The site on this DUF3658 domain-containing protein poses a problem of mixed chemistry. Methionines and aromatic rings offer a greasy surface, but charged side chains and loop backbone lie right beside them. A binder has to cover the first without burying the second unpartnered.

The target sequence: MDEDELPDPDPTPEQMRAFQALSPADIAEMDRRLLSHASTRFRKVAYVVGMSMMEKDDRFKGIFDIFFARRVAELVKAGRLESQGDLRRMRYSEVRLPEK

The starting nanobody: QVQLQESGGGLVQAGGSLRLSCAASGSTSGIFRVGWYRQAPGKLRELVAAIYSLGTTNYADSVKGRFTISRDNAKNTVYLQMNSLKAEDTAVYYCNAQKVSDGDFYDYWGQGTQVTVSS

Computed backbone of the complex, before any changes:
């Protein structure tokens, strides 16, 4: 059952259009949710993504887990999260909040 | 623990329809995605359709327009409606649930249900 070790799939054009329609405020909210589920201890990227998607509202209806994972990568690039593992594989990578 | 029980498989003529069910039980809090996968002999397991906790759906190109995934939250059951079946849809169909808890990620799999499409 380990066939899921492949990189996360690329988005379809339809999925990409839904993501591209998000406002800057929507992007900020995705990031806020992701950061709220991170801690100073490493957690699986898939955990942080999954928890962010289970918040009970319709705001991100139609926005797939791969886009939340891409936002995690952007947060790492911006220095707001630290990572280990290959961020292209959310099941096999981890993130944490940086130390101050 | 999450247990998944598939049902609804069987033998059907090409052009026919079947509805698969995946009933989830146990510790189902934290499941954010349920998917149907299929595996034909000698082939890799492939994603057929998935439904996320928010209701977003995703389909393999080979089944778009023919298959529909849906959910009944009251019954903790996800369905796959398969219409216009073709011989190439013959496979064992597996239900998969993806769950997050306590900083970790878990996959659960059912035992599978056989779908056979005859000419």
């Amino acid at each position: 059952m380990d066939e899921d070790e492949l990189p996360d799939p690329d988005p379809t054009p339809e999925q990409m259009r839904a993501f591209q329609a998000l406002s800057p405020a929507d992007i900020a909210e995705m990031d806020r949710r992701l950061l709220s589920h991170a801690s100073t201890r490493f957690r699986k990227v898939a955990y942080v993504v999954g928890m962010s998607m289970m918040e009970k509202d319709d705001r991100f209806k139609g926005i797939f887990d791969i886009f939340f994972a891409r936002r995690v990568a952007e947060l790492v690039k911006a220095g707001r999260l630290e990572s280990q593992g290959d961020l292209r594989r959310m099941r096999y990578s981890e993130v944490r909040l940086p130390e101050k | 623990q999450v247990q998944l029980q598939e049902s609804g498989g069987g033998l059907v003529q090409a052009g026919g329809s079947l509805r698969l069910s995946c009933a989830a039980s146990g510790s189902t809090s934290g499941i954010f995605r349920v998917g149907w996968y299929r595996q034909a002999p000698g082939k890799l397991r492939e994603l057929v359709a998935a439904i996320y906790s928010l209701g977003t759906t995703n389909y393999a190109d080979s089944v778009k327009g023919r298959f529909t995934i849906s959910r009944d939250n009251a019954k903790n059951t996800v369905y796959l409606q398969m219409n216009s079946l073709k011989a190439e849809d013959t496979a064992v169909y597996y239900c998969n649930a993806q769950k997050v808890s306590d900083g970790d990620f878990y996959d659960y799999w059912g035992q599978g249900t056989q779908v056979t499409v005859s000419s």

Numbering is sequential along each chain and follows no antibody scheme. All structures and binding effects here are computed, not measured, and may be mistaken.

At the start, the nanobody's CDR1 rests Phe32 on target Gly50 and Met54. CDR2 gathers around target Phe64, while CDR3 covers the helix bearing Ala46 and Tyr47 and pairs aspartates with target Lys44 and Arg91. Each mutant is made from, and compared with, the best design so far, called the baseline.

## Mutant 1: position 102

Asp102 to Trp, in CDR3, is predicted to be strongly deleterious. The aspartate only grazes target Tyr47, yet with tryptophan the nanobody cannot be placed reliably. The indole may be too bulky for this loop, though the contacts do not settle that.

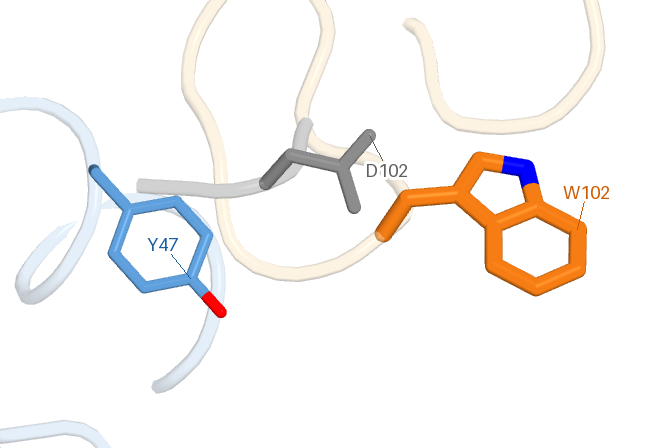
Asp102 to Trp beside target Tyr47, with the old side chain gray, the new one orange and the target blue. Throughout, dashed lines are the polar contacts of just the one model drawn; some don't hold up in repeat predictions, and the text doesn't count them.

## Mutant 2: positions 52, 54 and 105

Tyr52 to Leu and Leu54 to Met in CDR2, with Phe105 to Tyr in CDR3, are together predicted to be neutral. Leu52 still lies against target Met53 and Phe64 but cannot hydrogen-bond to Asp65. The nanobody shifts, its Arg33 pairs with that aspartate, and CDR3 loses its polar links to target Lys44. Gains and losses may cancel, and the baseline stays.

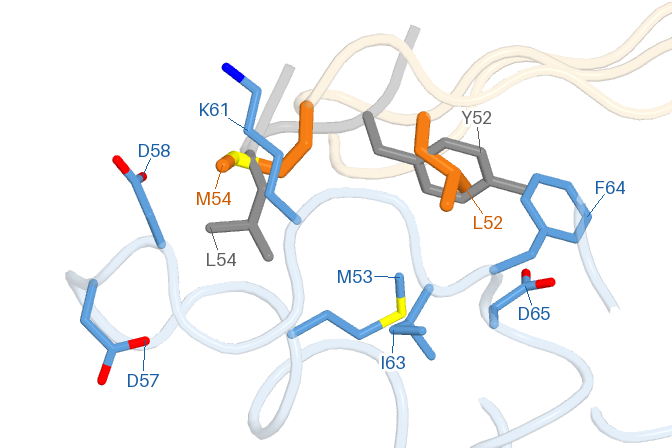
Tyr52 to Leu and Leu54 to Met, with target Met53, Asp57, Phe64 and Asp65.

## Mutant 3: positions 52, 98 and 103

With Tyr52 to Leu, plus Gln98 to Glu and Gly103 to Asp in CDR3, computed binding goes down. No dependable complex emerges. Leucine lacks the hydroxyl that can bond to target Asp65, which may matter, but the three effects cannot be separated.

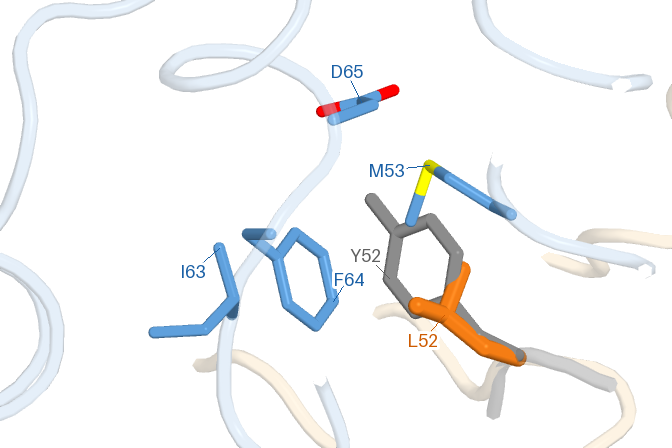
Tyr52 to Leu among target Met53, Ile63, Phe64 and Asp65.

## Mutant 4: position 107

Asp107 to Glu, in CDR3, leaves computed binding about level and is not kept. The longer acid preserves the salt bridge to target Arg91 and also leans against that residue. The loss of CDR3's hydrogen bond and salt bridge to target Lys44 may offset this.

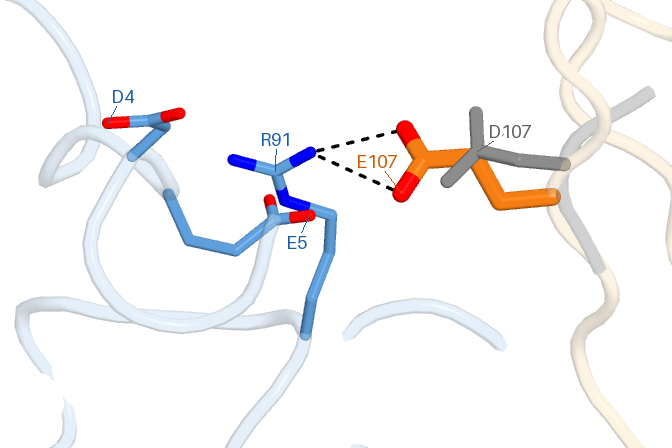
Asp107 to Glu near target Asp4, Glu5 and Arg91.

## Mutant 5: position 103

Gly103 to Asp alone is predicted to be beneficial and becomes the baseline. Glycine makes a backbone hydrogen bond with target Lys44, whereas aspartate only brushes Arg43 and Tyr47. The nanobody repositions, so that framework Tyr37 bonds to target Arg91 and framework Leu44 meets target Asp4 and Leu6, while the Gly62 contacts and Lys44 salt bridge go. An acid plausibly suits this basic stretch of the target, but the gain may belong to the new orientation as a whole.

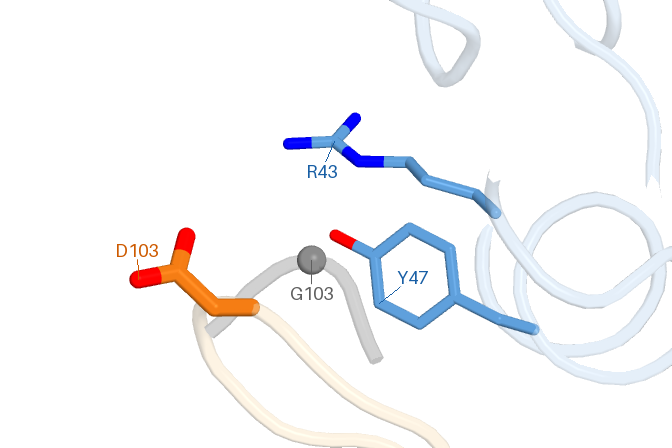
Gly103 to Asp near target Arg43 and Tyr47, with the old binder laid onto the new pose.

## Mutant 6: positions 33, 100 and 105

Arg33 to Phe in CDR1, with Val100 to Ser and Phe105 to Arg in CDR3, sends computed binding sharply down. In the baseline, Arg33 pairs with target Asp65, Val100 covers Tyr47, Gly50 and Met51, and Phe105 lies on Lys44, Ala46 and Tyr47. The mutant has no trustworthy placement, probably because it gives up a salt bridge and two hydrophobic supports at once.

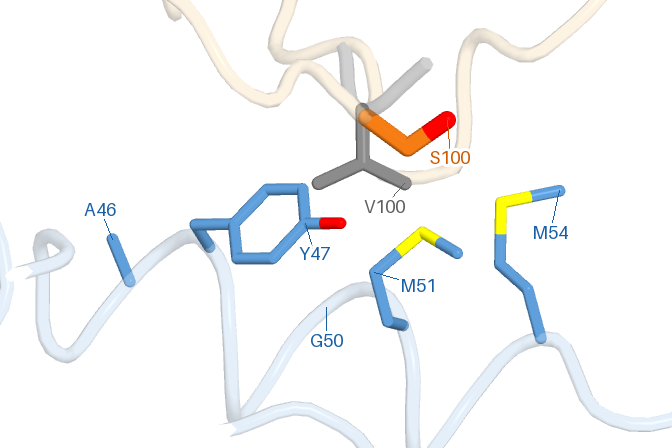
Val100 to Ser, laid onto the earlier pose, with target Tyr47, Gly50 and Met51.

## Mutant 7: positions 32, 56 and 98

With Phe32 to Trp, Thr56 to Asn and Gln98 to Glu, one in each CDR, computed binding goes up, and all three are carried forward. The larger ring of Trp32 keeps target Gly50 and Met54 and extends to Met53 and Asp65. Where threonine simply rests on target Phe64, the Asn56 amide also bonds to the backbone of Gly62 and Ile63. Glu98 turns a marginal contact with target Arg91 into a salt bridge. The nanobody moves again, giving up its recent framework contacts and settling Leu54 on target Met53. Each mutation makes chemical sense, but none can be credited alone.

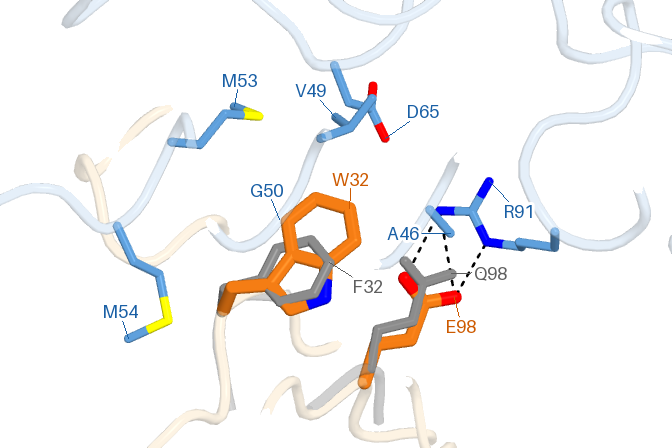
Phe32 to Trp and Gln98 to Glu, with target Gly50, Met53, Met54, Asp65 and Arg91.

## Mutant 8: positions 102, 104 and 105

Asp102 to Gly, Asp104 to Glu and Phe105 to Tyr are jointly predicted to be deleterious. Locally little changes: Gly102 keeps the backbone hydrogen bond to target Tyr47, Glu104 remains peripheral, and the ring at 105 loses only target Arg91. Farther off, CDR2 loses contacts with target Met53 and Gly62. A more flexible CDR3 might alter how the whole nanobody sits.

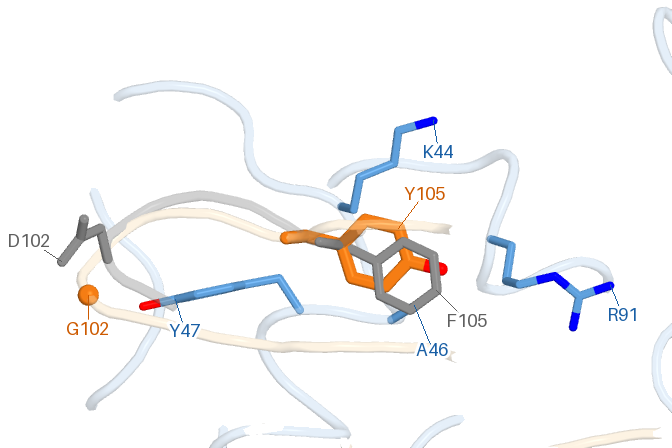
Phe105 to Tyr and Asp102 to Gly, with target Lys44, Ala46, Tyr47 and Arg91.

## Mutant 9: position 105

Phe105 to Tyr on its own raises computed binding and joins the baseline. The ring stays on target Lys44, Ala46 and Tyr47, leaves Arg91 and gains no hydrogen bond, so the contacts do not explain the improvement. The result does suggest that the previous mutant suffers from its mutations at 102 or 104.

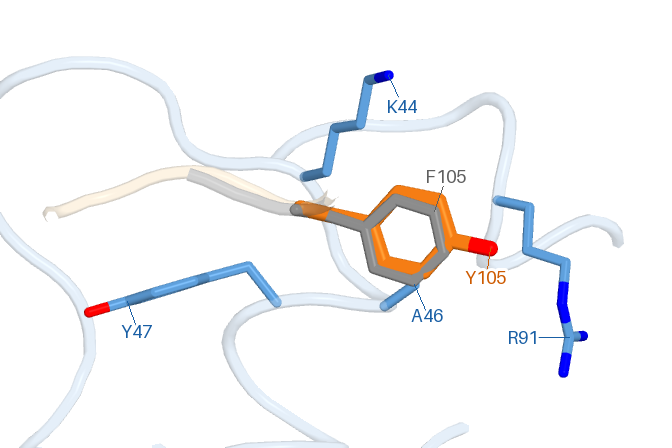
Phe105 to Tyr with target Lys44, Ala46, Tyr47 and Arg91.

## Mutant 10: position 104

Asp104 to Val is predicted to be deleterious. Both side chains scarcely reach target Tyr47, but with valine, Asp102 loses its backbone bond to that tyrosine and Leu54 leaves target Met53. The branched, nonpolar residue may disturb the shape of CDR3, or the charge may be missed.

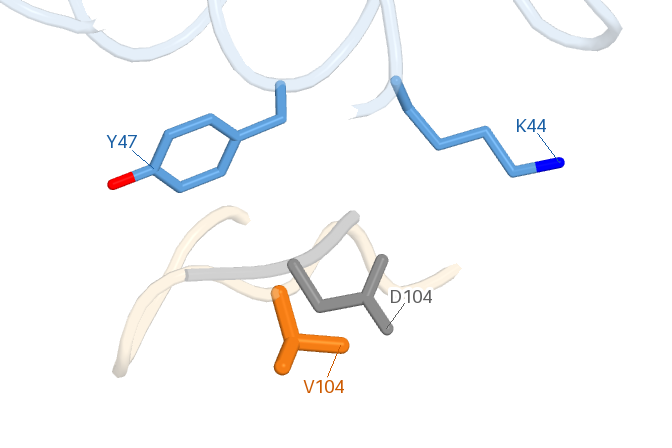
Asp104 to Val near target Lys44 and Tyr47.

## Mutant 11: position 54

Leu54 to Tyr lowers computed binding greatly. The nanobody trades leucine's packing against target Met53 for a hydrogen bond to its backbone. Meanwhile Tyr52 comes off Met53, and Asn56 loses its bonds to target Gly62 and Ile63. The larger ring seems to win its hydrogen bond by displacing the rest of CDR2.

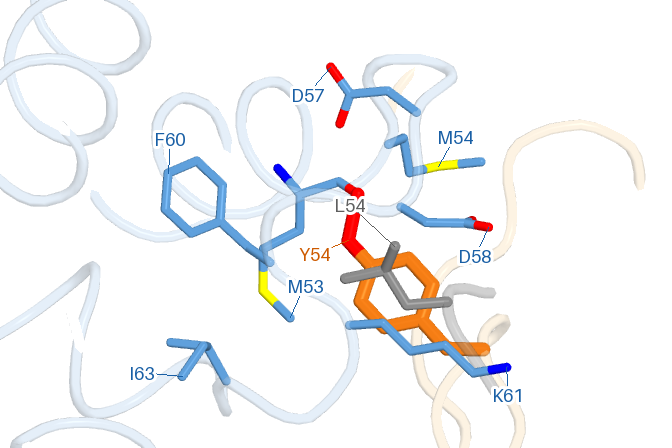
Leu54 to Tyr among target Met53, Met54, Phe60 and Ile63.

## Mutant 12: positions 56, 98 and 103

Asn56 to Val, Glu98 to Asp and Asp103 to Tyr are predicted to be strongly deleterious together. Val56 still covers target Gly62 and Phe64 but has no amide to offer the backbone. The shorter Asp98 keeps the salt bridge to target Arg91 without the packing. Tyr103 gains contact with target Arg43 and Tyr47 but removes an acid from a basic neighbourhood. Added contacts evidently fail to compensate, though no single mutation can be blamed.

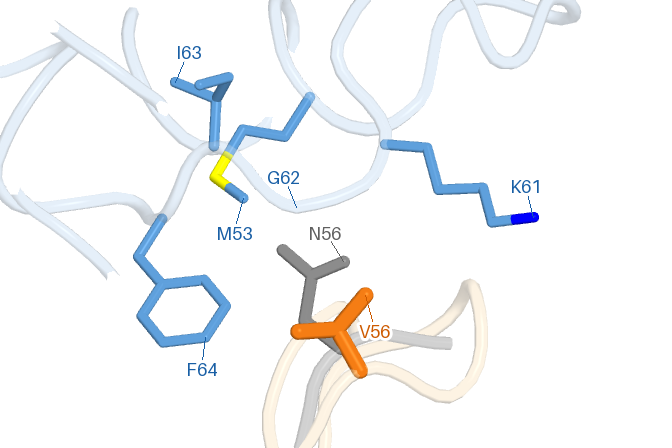
Asn56 to Val beside target Gly62, Ile63 and Phe64.

## Mutant 13: positions 31, 58 and 105

Ile31 to Asn in CDR1, Asn58 to Pro in CDR2 and Tyr105 to Glu bring a steep fall in computed binding. The modelled complex is too uncertain to read. Proline cannot reproduce Asn58's hydrogen bond to target Gln15 and may distort the strand, while glutamate puts a charge where a ring covers target Ala46 and Tyr47. Losing the isoleucine could also contribute.

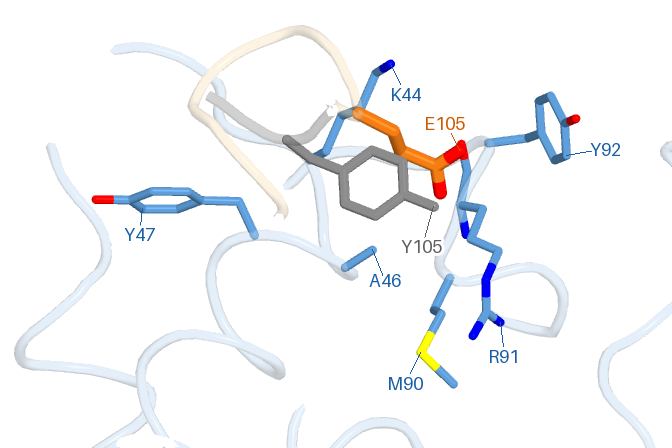
Tyr105 to Glu, laid onto the earlier pose, with target Lys44, Ala46, Tyr47 and Arg91.

## Mutant 14: positions 56, 58 and 105

The combination of Asn56 to Ala, Asn58 to Thr and Tyr105 to Asp is predicted to be highly deleterious. Thr58 preserves the contacts with target Gln15 and Phe64, but Ala56 cannot bond to the Gly62 and Ile63 backbone. Asp105 touches the same target residues as tyrosine with much less nonpolar surface. The lost amide at 56 and ring at 105 are the likelier causes.

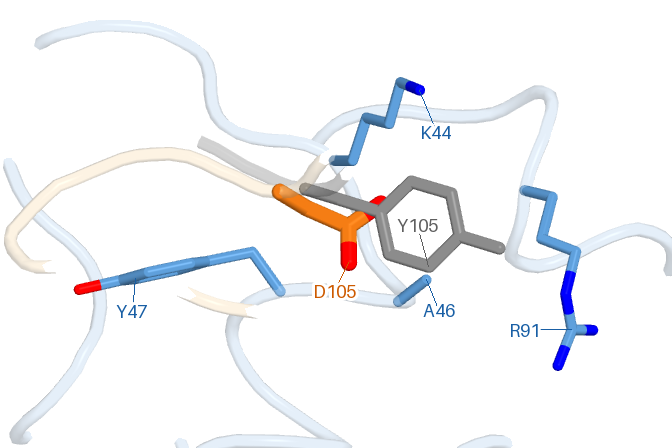
Tyr105 to Asp with target Lys44, Ala46, Tyr47 and Arg91.

## Mutant 15: position 57

Thr57 to Trp, in CDR2, takes computed binding far down. Either residue only skims target Phe64, and the contacts leave the drop unexplained. A bulky ring between Asn56 and Asn58 might strain the segment that presents them.

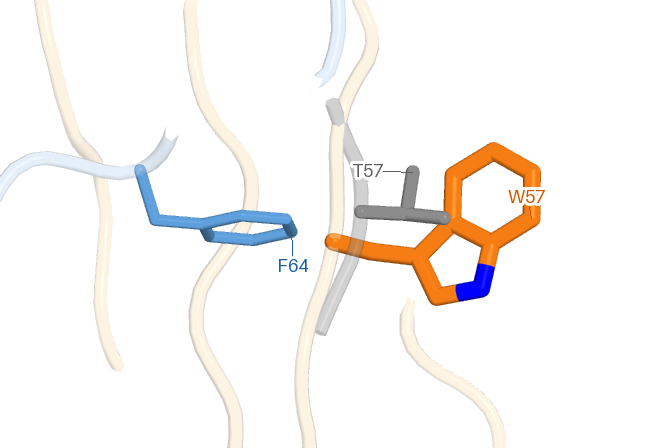
Thr57 to Trp near target Phe64.

## Mutant 16: position 31

Ile31 to Asp is predicted to be severely deleterious. Isoleucine makes only glancing contact with target Met54, yet the mutant yields no credible complex. The new charge may be repelled by nearby target Glu55, or the isoleucine may help shape CDR1 for Trp32.

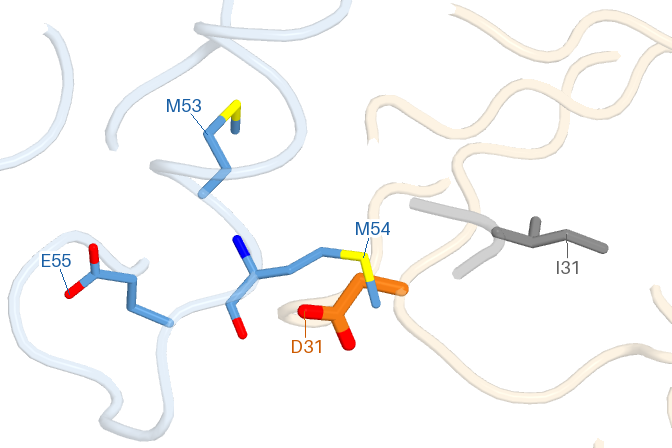
Ile31 to Asp, laid onto the earlier pose, with target Met53, Met54 and Glu55.

## Mutant 17: position 105

Tyr105 to Trp is predicted to be neutral, so tyrosine stays. The indole keeps target Lys44 and Ala46, reaches Arg91 and Tyr92, and bonds to the Arg91 backbone. In exchange it leaves target Tyr47, which also loses its bond to the nanobody's Asp102. This looks like an even trade.

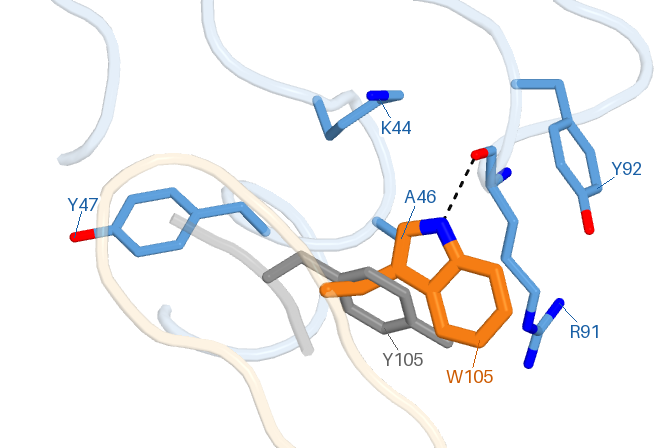
Tyr105 to Trp among target Lys44, Ala46, Tyr47, Arg91 and Tyr92.

## What this target wants

The best design is mutant 9, which carries Phe32 to Trp, Thr56 to Asn, Gln98 to Glu, Gly103 to Asp and Phe105 to Tyr. Its interface is modelled with confidence, and its predicted binding is far better than that of the starting nanobody.

Its sequence: QVQLQESGGGLVQAGGSLRLSCAASGSTSGIWRVGWYRQAPGKLRELVAAIYSLGNTNYADSVKGRFTISRDNAKNTVYLQMNSLKAEDTAVYYCNAEKVSDDDYYDYWGQGTQVTVSS

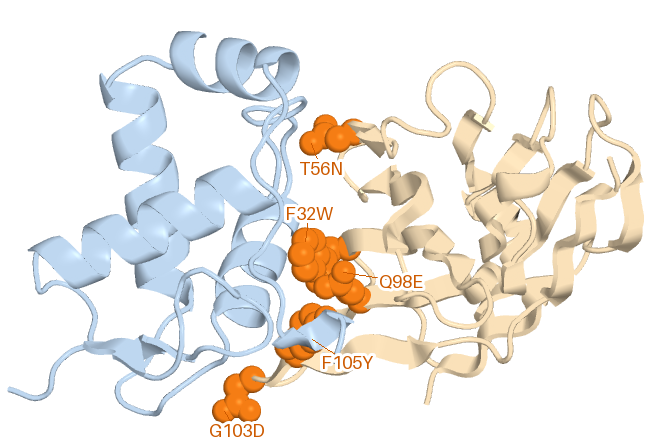
The final complex, with the target pale blue, the nanobody pale orange and the mutated side chains as orange spheres.

The predictions favor hydrophobic cover along the target helix from Ala46 to Met54, supplied by the nanobody's Trp32, Leu54, Val100 and an aromatic ring at 105. There, tyrosine does better than phenylalanine and about as well as tryptophan.

Around target Phe64 they favor side chains that both pack and hydrogen-bond: Tyr52 to target Asp65, Asn56 to the Gly62 and Ile63 backbone, and Asn58 to Gln15. On the basic edge they favor acids, with Glu98 reaching target Arg91 and Asp103 lying near Arg43. Support for Trp32, Asn56 and Glu98 applies to the three as a group.

They argue against large rings at nanobody positions 54, 57 and 102, an aspartate at 31 and a valine at 104. Charged residues at 105 also fare badly, though always alongside other mutations. Residues that hardly contact the target deserve caution too, since several of the largest predicted losses come from changing them.